# Reading a nanobody interface on a DUF2019 protein

The target is a DUF2019 domain-containing protein from Paenibacillus curdlanolyticus, possibly one domain of a longer chain.

Target sequence: MNVKTAISKFIEASIKHREGIDQGDSRTANASYKKLYNSYVWLKENNHVSELVILLDHENEGVRCWAARYTLILNKEKAEKVLEELRSSLSHNVSFSAEMTLKEWEDGNLKF

The binder is a nanobody with this starting sequence: DVQLVESGGGSVQAGGSLRLSCAASGKTSDIKDVGWFRQAPGKEREGVAAGRVSSGLFYYADSVKGRFTVSLDNAENTVYLQMNSLKPEDTALYYCAARLDSGYVTLDPDDYDYWGQGTQVTVSS

This is the structural model for those sequences.
């Protein structure tokens, strides 16, 4: 795997994760979460988590939400702003996920 | 291997309150999400509340919003369900459940990995 492939898989899996949740398809949501997490782990183990920062501007709310979570430690100001914006999402799954992530970050409980 | 044990169930009249406890043991550091579920006689198991342990925030089913509150005691590995303004339709066997994956918080019982034995709550009119 290389950085380009890891980012592409992260994006695809984040989109499918959001789609699975929106459709009530827990099998797709759970499988997609494992794929996006594995892509993140590869980026972390290879010191490329910073490559996710550009995804903070992605059009898909699911991609932005996951990218913000994983880049909070690297780019606090921009990642927090994205999560604050996502708290206003009409998707309750996205807005609740953003709220949880901000709370975890504020309390020092967020794991990277 | 995670073990969950509920307690605190009982009988109460409508309008009353009960507090359920769920003690977790084993590999409790692996638990990402916890939830409370219930099953009334002749009905399917349904989600009551769920949340991510590391956030301390909980999502509630519409039928219990404003009446039920979940809290955590991470030092004691215990989850509580405070049930106020109880109604006869709250009568059910109540379960706590734990999930080891945390892709999203869900009230779908099929997504939970470990289950307690349940504690009976009976609300008489």

The site is mostly helical. One side includes the target's His17, Ile21, Ser26, Ala29, Asn30, Tyr33 and Lys34 and faces the binder's CDR3 loop. The other, from His92 through Phe96 and Met100 to Glu104 and the loop residue Asn109, mainly faces CDR2. Numbering runs sequentially along each chain and follows no antibody scheme.

All structures and binding outcomes here are computed, not measured. Each round makes one substitution in the parent, the best design up to that point.

## The CDR3 tip

Which way does predicted affinity move with threonine in place of the binder's Gly103?

Sharply downward. The glycine backbone hydrogen-bonds to the target's His17, whereas the threonine variant cannot be placed reliably on the target. A branched side chain may crowd this turn or restrict its shape.

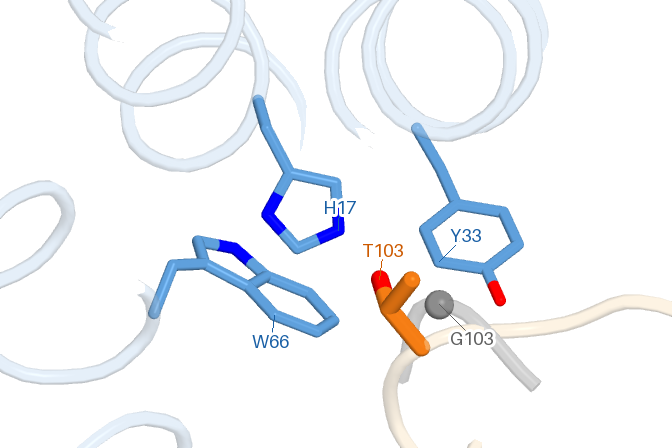
Threonine in place of Gly103, overlaid on the parent's pose by the target's His17, Tyr33 and Trp66, with the old residue gray, the new one orange and the target blue. In every panel, a dashed line is a polar contact in that particular model; the text counts only contacts that most of the models share.

Only variants with better predicted binding are worth keeping. Does tryptophan in place of the binder's Tyr104 qualify?

It doesn't; predicted binding falls steeply. Tryptophan keeps tyrosine's contacts with the target's Ile21 and Ala29 and adds His17. Elsewhere, binder Asp108 gains target Ser26, while binder Leu57 loses target Met100. The larger ring may shift how the nanobody sits, though these contacts hardly explain so large a drop.

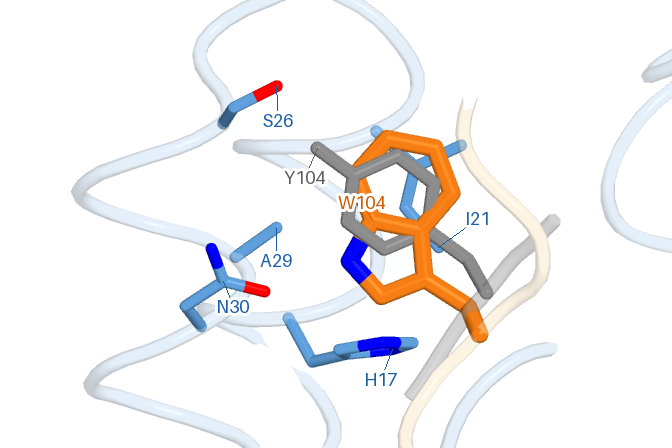
Tryptophan in place of Tyr104, with the target's His17, Ile21, Ser26, Ala29 and Asn30.

## Around the target's Phe96

If we put threonine in place of the binder's Tyr59, do we lose predicted affinity?

No, we gain it, and this variant becomes the parent. Tyrosine rests against the target's His92 and Phe96. Threonine still touches Phe96 but hydrogen-bonds to His92, and binder Asp101 now meets target Tyr33. A short side chain probably sets its hydroxyl at a better distance from the histidine.

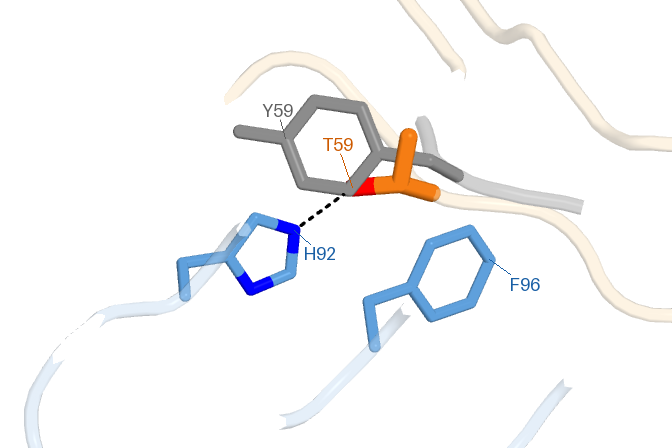
Threonine in place of Tyr59, with the target's His92 and Phe96.

True or false: with methionine in place of its Leu57, the binder is predicted to hold less tightly than the parent.

True, it is predicted to hold less tightly. Leucine lies against the target's Phe96, Glu99, Met100 and Lys103; methionine loses Lys103. Both are hydrophobic, so leucine's branched shape may simply fill the space better.

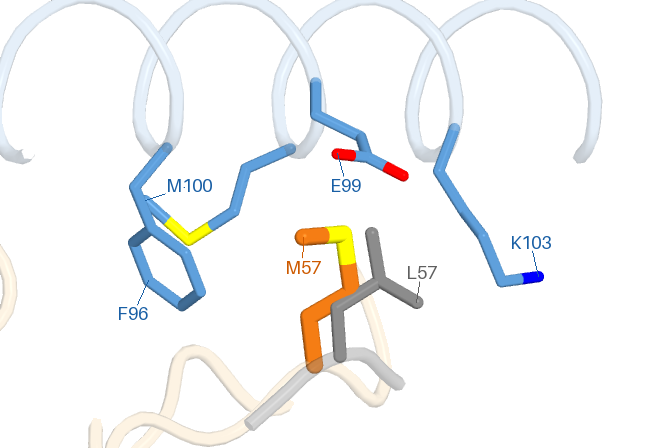
Methionine in place of Leu57, with the target's Phe96, Glu99, Met100 and Lys103.

## Beside the target's Ser26

Where does predicted affinity go with leucine in place of the binder's Asp111?

Far down. Aspartate hydrogen-bonds to the target's Ser26, while leucine can only lean on Asn30. Across the interface, binder Ser54 and Ser55 also lose contacts with target Glu104, Asn109 and Met100. This suggests that the polar anchor helps position the whole nanobody.

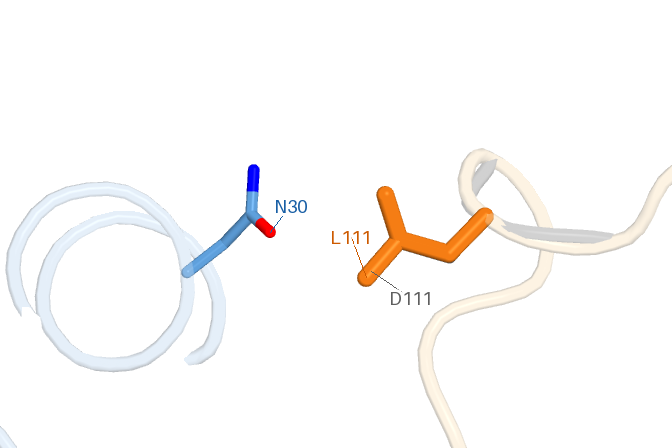
Leucine in place of Asp111, with the parent overlaid on the variant's pose by the target's Asn30.

## Around the target's Met100

Does tyrosine in place of the binder's Arg52 earn a place by improving predicted binding?

It doesn't; predicted binding is much weaker, and no dependable pose emerges. Arginine lies against the target's Met100 and close to its Arg69, a like charge. Removing that repulsion looks attractive, but a rigid ring may be unable to follow arginine's long, flexible path.

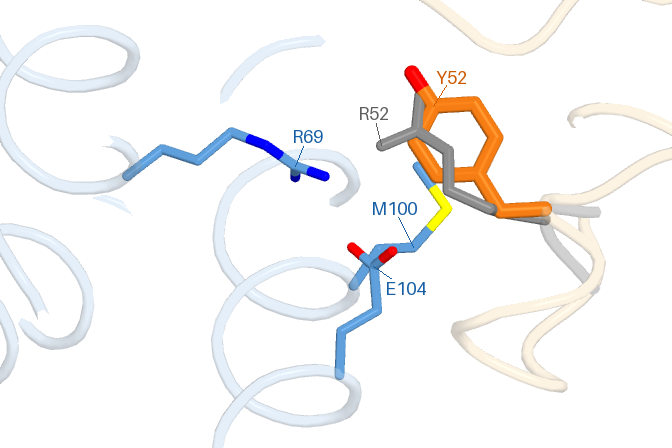
Tyrosine in place of Arg52, with the target's Arg69, Met100 and Glu104.

Do we give up predicted affinity with phenylalanine in place of the binder's Leu57?

Yes, a great deal. Leucine's fit among the target's Phe96, Glu99, Met100 and Lys103 gives way to an uncertain pose. Together with methionine's result, this suggests that shape matters here beyond hydrophobicity.

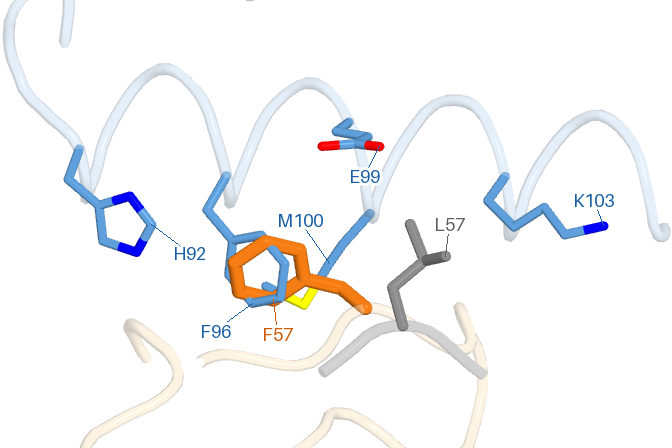
Phenylalanine in place of Leu57, overlaid on the parent's pose by the target's His92, Phe96, Glu99, Met100 and Lys103.

True or false: phenylalanine in place of the binder's Ser55 weakens predicted binding.

True, and by a wide margin. Serine sits against the target's Met100 and Glu104, and the variant finds no convincing placement. There is probably too little room for a ring.

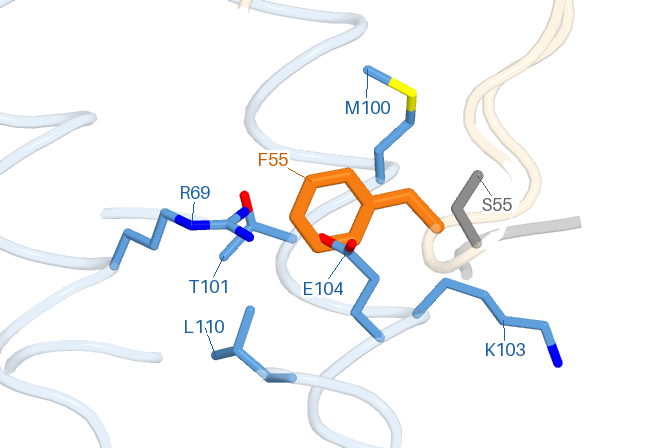
Phenylalanine in place of Ser55, overlaid on the parent's pose by the target's Arg69, Met100, Thr101, Lys103, Glu104 and Leu110.

## Along the target's Asn30 and Tyr33

In which direction does aspartate in place of the binder's Ser102 move predicted affinity?

Upward, and the substitution carries forward. Serine only grazes the target's Tyr33, whereas aspartate hydrogen-bonds to it. The carboxylate reaches slightly farther and is a good acceptor for a tyrosine hydroxyl, which likely explains the gain.

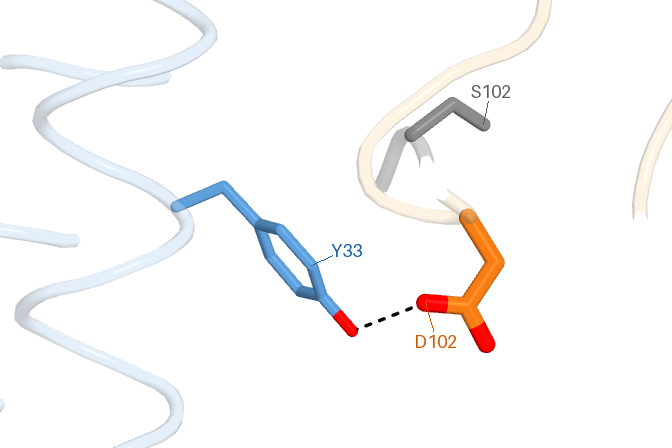
Aspartate in place of Ser102, with the target's Tyr33.

If only predicted improvements make the cut, does leucine in place of the binder's Asp101 get through?

It does; predicted binding rises, giving a new parent. Aspartate makes only glancing contact with the target's Asn30, Tyr33 and Lys34, but leucine settles against all three. Polar residues have nonpolar surfaces too, and leucine plausibly covers the tyrosine ring and lysine's carbon chain without burying a charge.

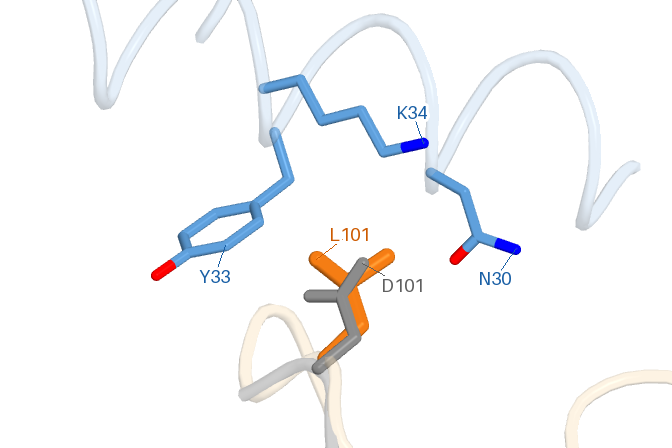
Leucine in place of Asp101, with the target's Asn30, Tyr33 and Lys34.

If we put leucine in place of the binder's Arg99, does predicted affinity suffer?

Yes, it falls heavily. Arginine hydrogen-bonds to the target's Asn30, while leucine makes no lasting contact with the target. The position appears to need both reach and a hydrogen-bond donor.

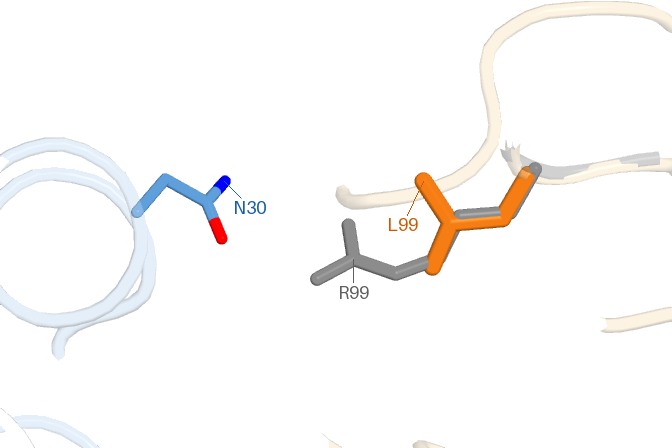
Leucine in place of Arg99, with the target's Asn30.

True or false: tyrosine in place of the binder's Asp102 is predicted to loosen binding.

False; predicted binding is roughly equal, so aspartate stays. Tyrosine trades the hydrogen bond to the target's Tyr33 for packing against Tyr33, Trp66 and Arg69, plus hydrogen bonds to Arg69 and Glu104. Binder Arg52 is no longer close to target Arg69, but binder Gly103 loses its bond to target His17. The gains and losses seem to cancel.

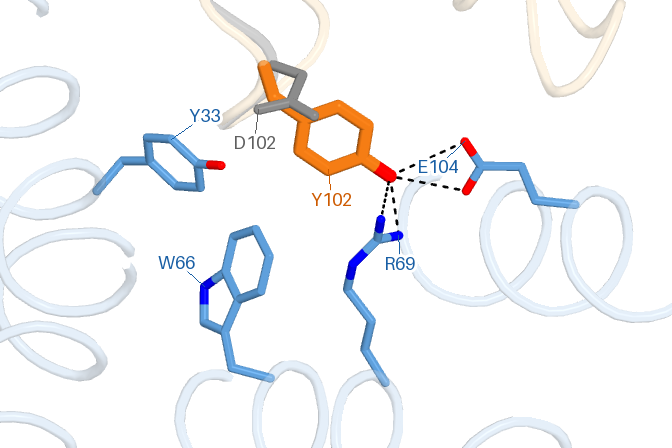
Tyrosine in place of Asp102, with the target's Tyr33, Trp66, Arg69 and Glu104.

## The edge by the target's Asn109

How does predicted affinity respond to phenylalanine in place of the binder's Ser54?

It goes down. Phenylalanine keeps the backbone bond to the target's Asn109, still touches Glu104 and reaches the target's Lys111. However, serine's hydrogen bond to Glu104 disappears, as does the one from binder Asp102 to target Tyr33. The added surface apparently cannot repay those losses.

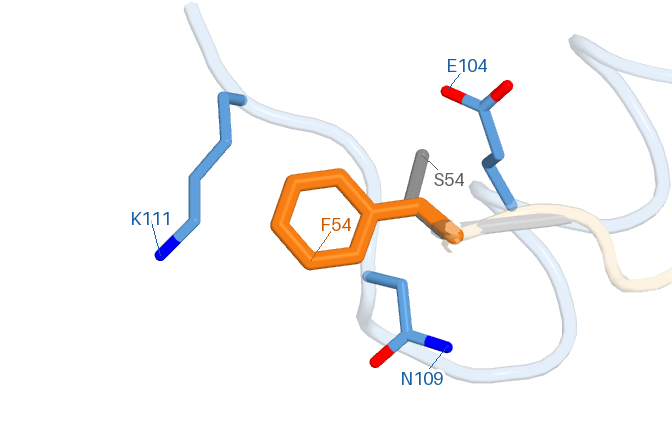
Phenylalanine in place of Ser54, with the target's Glu104, Asn109 and Lys111.

## Across both binding loops

Does arginine in place of the binder's Leu101 qualify as a predicted improvement?

It doesn't; predicted binding drops sharply. Leucine covers the target's Asn30, Tyr33 and Lys34, whereas the arginine variant has no reliable pose. A long, positive side chain near Lys34 may suffer from both crowding and repulsion.

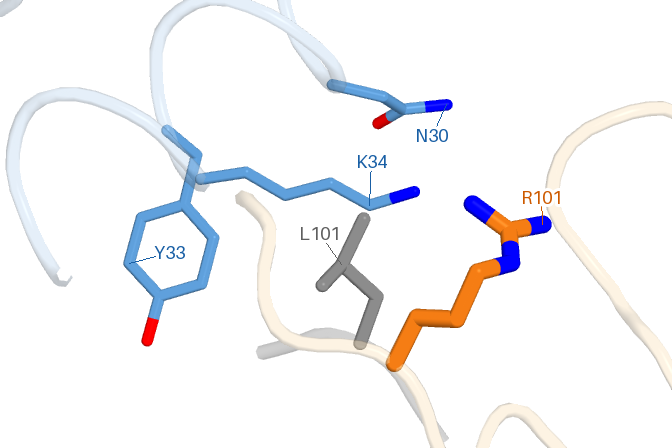
Arginine in place of Leu101, overlaid on the parent's pose by the target's Asn30, Tyr33 and Lys34.

Is predicted affinity lost with serine in place of the binder's Arg52?

Yes, to a large degree, and the pose becomes uncertain. Serine removes the charge near the target's Arg69 but is probably too short to replace arginine's contact with Met100. With both a small residue and an aromatic one faring badly, arginine's length and shape seem to outweigh any repulsion.

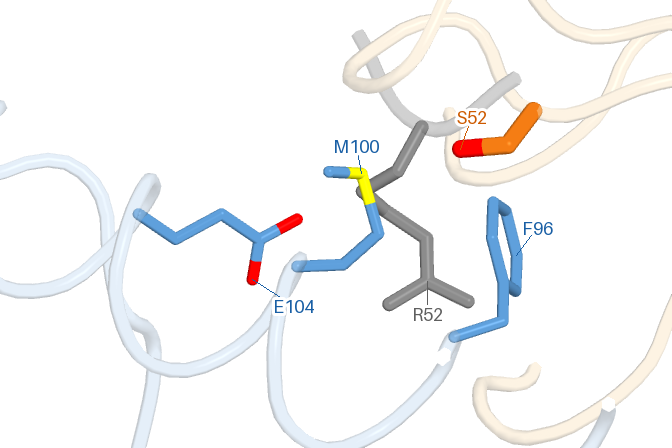
Serine in place of Arg52, with the target's Phe96, Met100 and Glu104.

True or false: aspartate in place of the binder's Gly103 lowers predicted affinity.

True, and greatly. Where glycine bonds to the target's His17 through its backbone, aspartate also hydrogen-bonds to His17 and presses against it and Tyr33. Yet binder Leu101 loses target Lys34, and binder Tyr104 loses target Ala29. As with threonine, adding a side chain seems to disturb the loop.

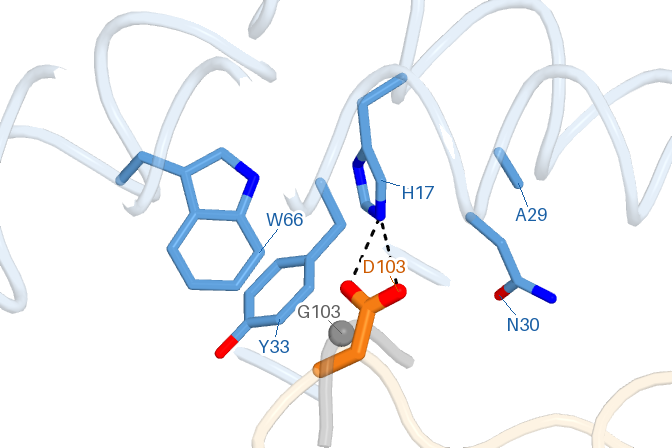
Aspartate in place of Gly103, with the target's His17, Ala29, Asn30, Tyr33 and Trp66.

Which way does tyrosine in place of the binder's Leu101 push predicted affinity?

Steeply downward. Tyrosine keeps the target's Asn30 and Tyr33 and hydrogen-bonds to Asn30, but loses Lys34. The binder's Arg99 and Gly103 lose their bonds to target Asn30 and His17. Binder Tyr104 swaps target Ala29 for His17 and Ser97, and binder Asp102 gains a salt bridge to target Arg69. The ring appears to rearrange CDR3 at a net cost.

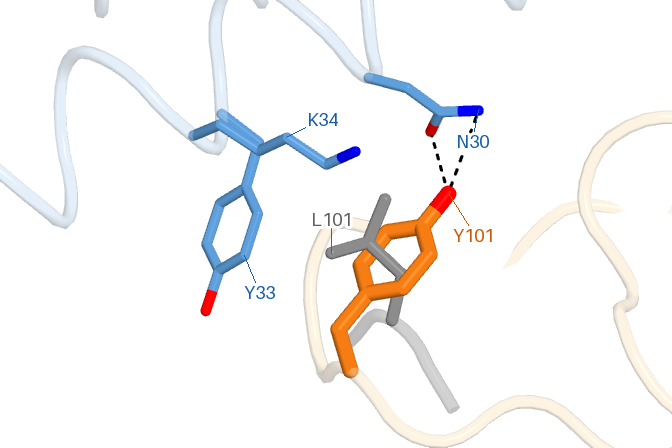
Tyrosine in place of Leu101, with the target's Asn30, Tyr33 and Lys34.

Judged on predicted binding, is leucine in place of the binder's Ser55 worth keeping?

It isn't; predicted binding is far weaker. Serine nestles against the target's Met100 and Glu104, while the leucine variant cannot be placed with confidence. Like phenylalanine, leucine is probably too bulky and nonpolar for this spot.

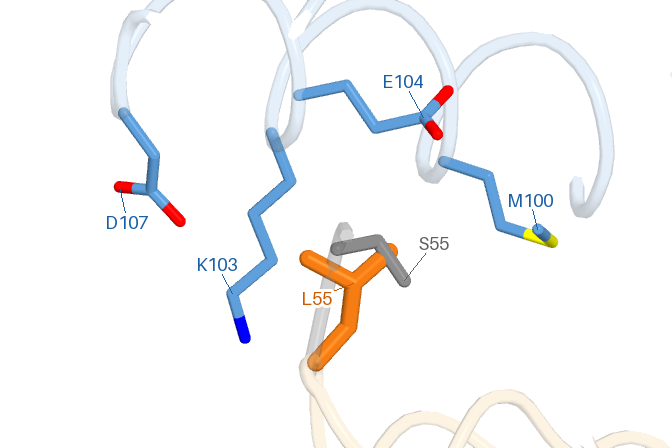
Leucine in place of Ser55, with the target's Met100, Lys103, Glu104 and Asp107.

If we put glutamate in place of the binder's Leu101, does it cost predicted affinity?

Yes, a lot. Leucine's packing against the target's Asn30, Tyr33 and Lys34 shrinks to a faint touch on Lys34, and binder Asp102 loses its bond to target Tyr33. Despite the nearby positive charge, glutamate trails leucine, as aspartate, arginine and tyrosine do. Compact nonpolar packing seems to matter most here.

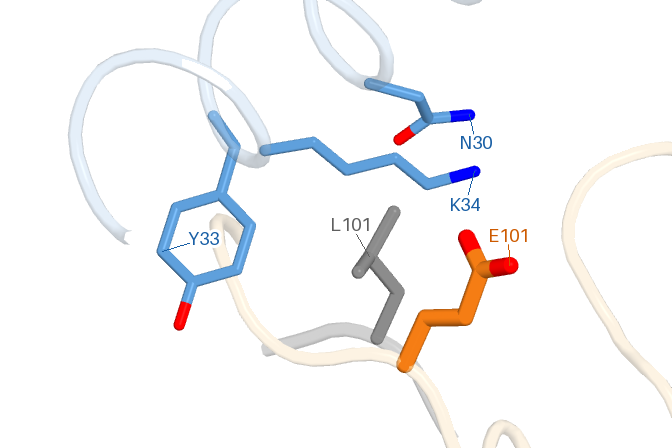
Glutamate in place of Leu101, with the target's Asn30, Tyr33 and Lys34.

## What this target wants

The best design overall carries threonine in place of Tyr59, leucine in place of Asp101 and aspartate in place of Ser102. It is predicted to bind far better than the starting nanobody, with a confidently modelled interface.

Final sequence: DVQLVESGGGSVQAGGSLRLSCAASGKTSDIKDVGWFRQAPGKEREGVAAGRVSSGLFTYADSVKGRFTVSLDNAENTVYLQMNSLKPEDTALYYCAARLLDGYVTLDPDDYDYWGQGTQVTVSS

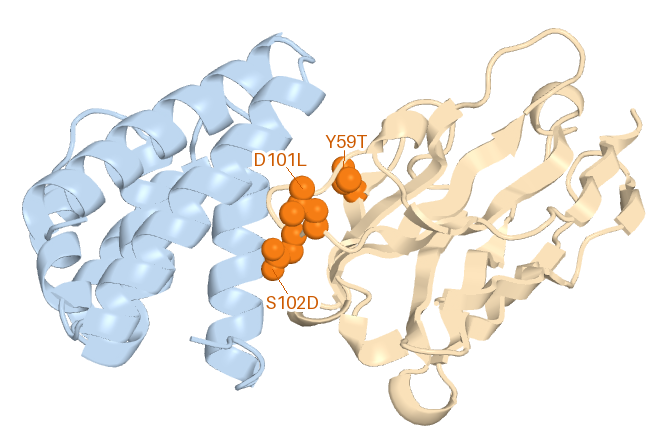
The whole final complex, with the target pale blue, the binder pale orange and the side chains that differ from the start shown as orange spheres.

In the binder's CDR2, the predictions favor a short hydrogen-bonding threonine at 59 for the target's His92, and branched Leu57 over its Phe96 and Met100. Small serines suit 54 and 55 beside the target's Glu104. Long Arg52 is favored despite the like charge nearby.

In CDR3, they favor polar Arg99 and Asp111 for the target's Asn30 and Ser26, compact nonpolar Leu101 along its Asn30, Tyr33 and Lys34, and glycine at 103 by its His17. Position 102 accepts either aspartate or tyrosine to engage the target's Tyr33. Tyr104 suits the target's Ile21 and Ala29, while the untested Val105 touches its Phe96 and Met100.

The predictions argue against extra bulk at binder positions 54, 55, 57, 103 and 104, charge or an aromatic ring at 101, and nonpolar replacements for the anchors at 99 and 111. They favor close fits that leave neighboring contacts intact over side chains that merely touch more of the target.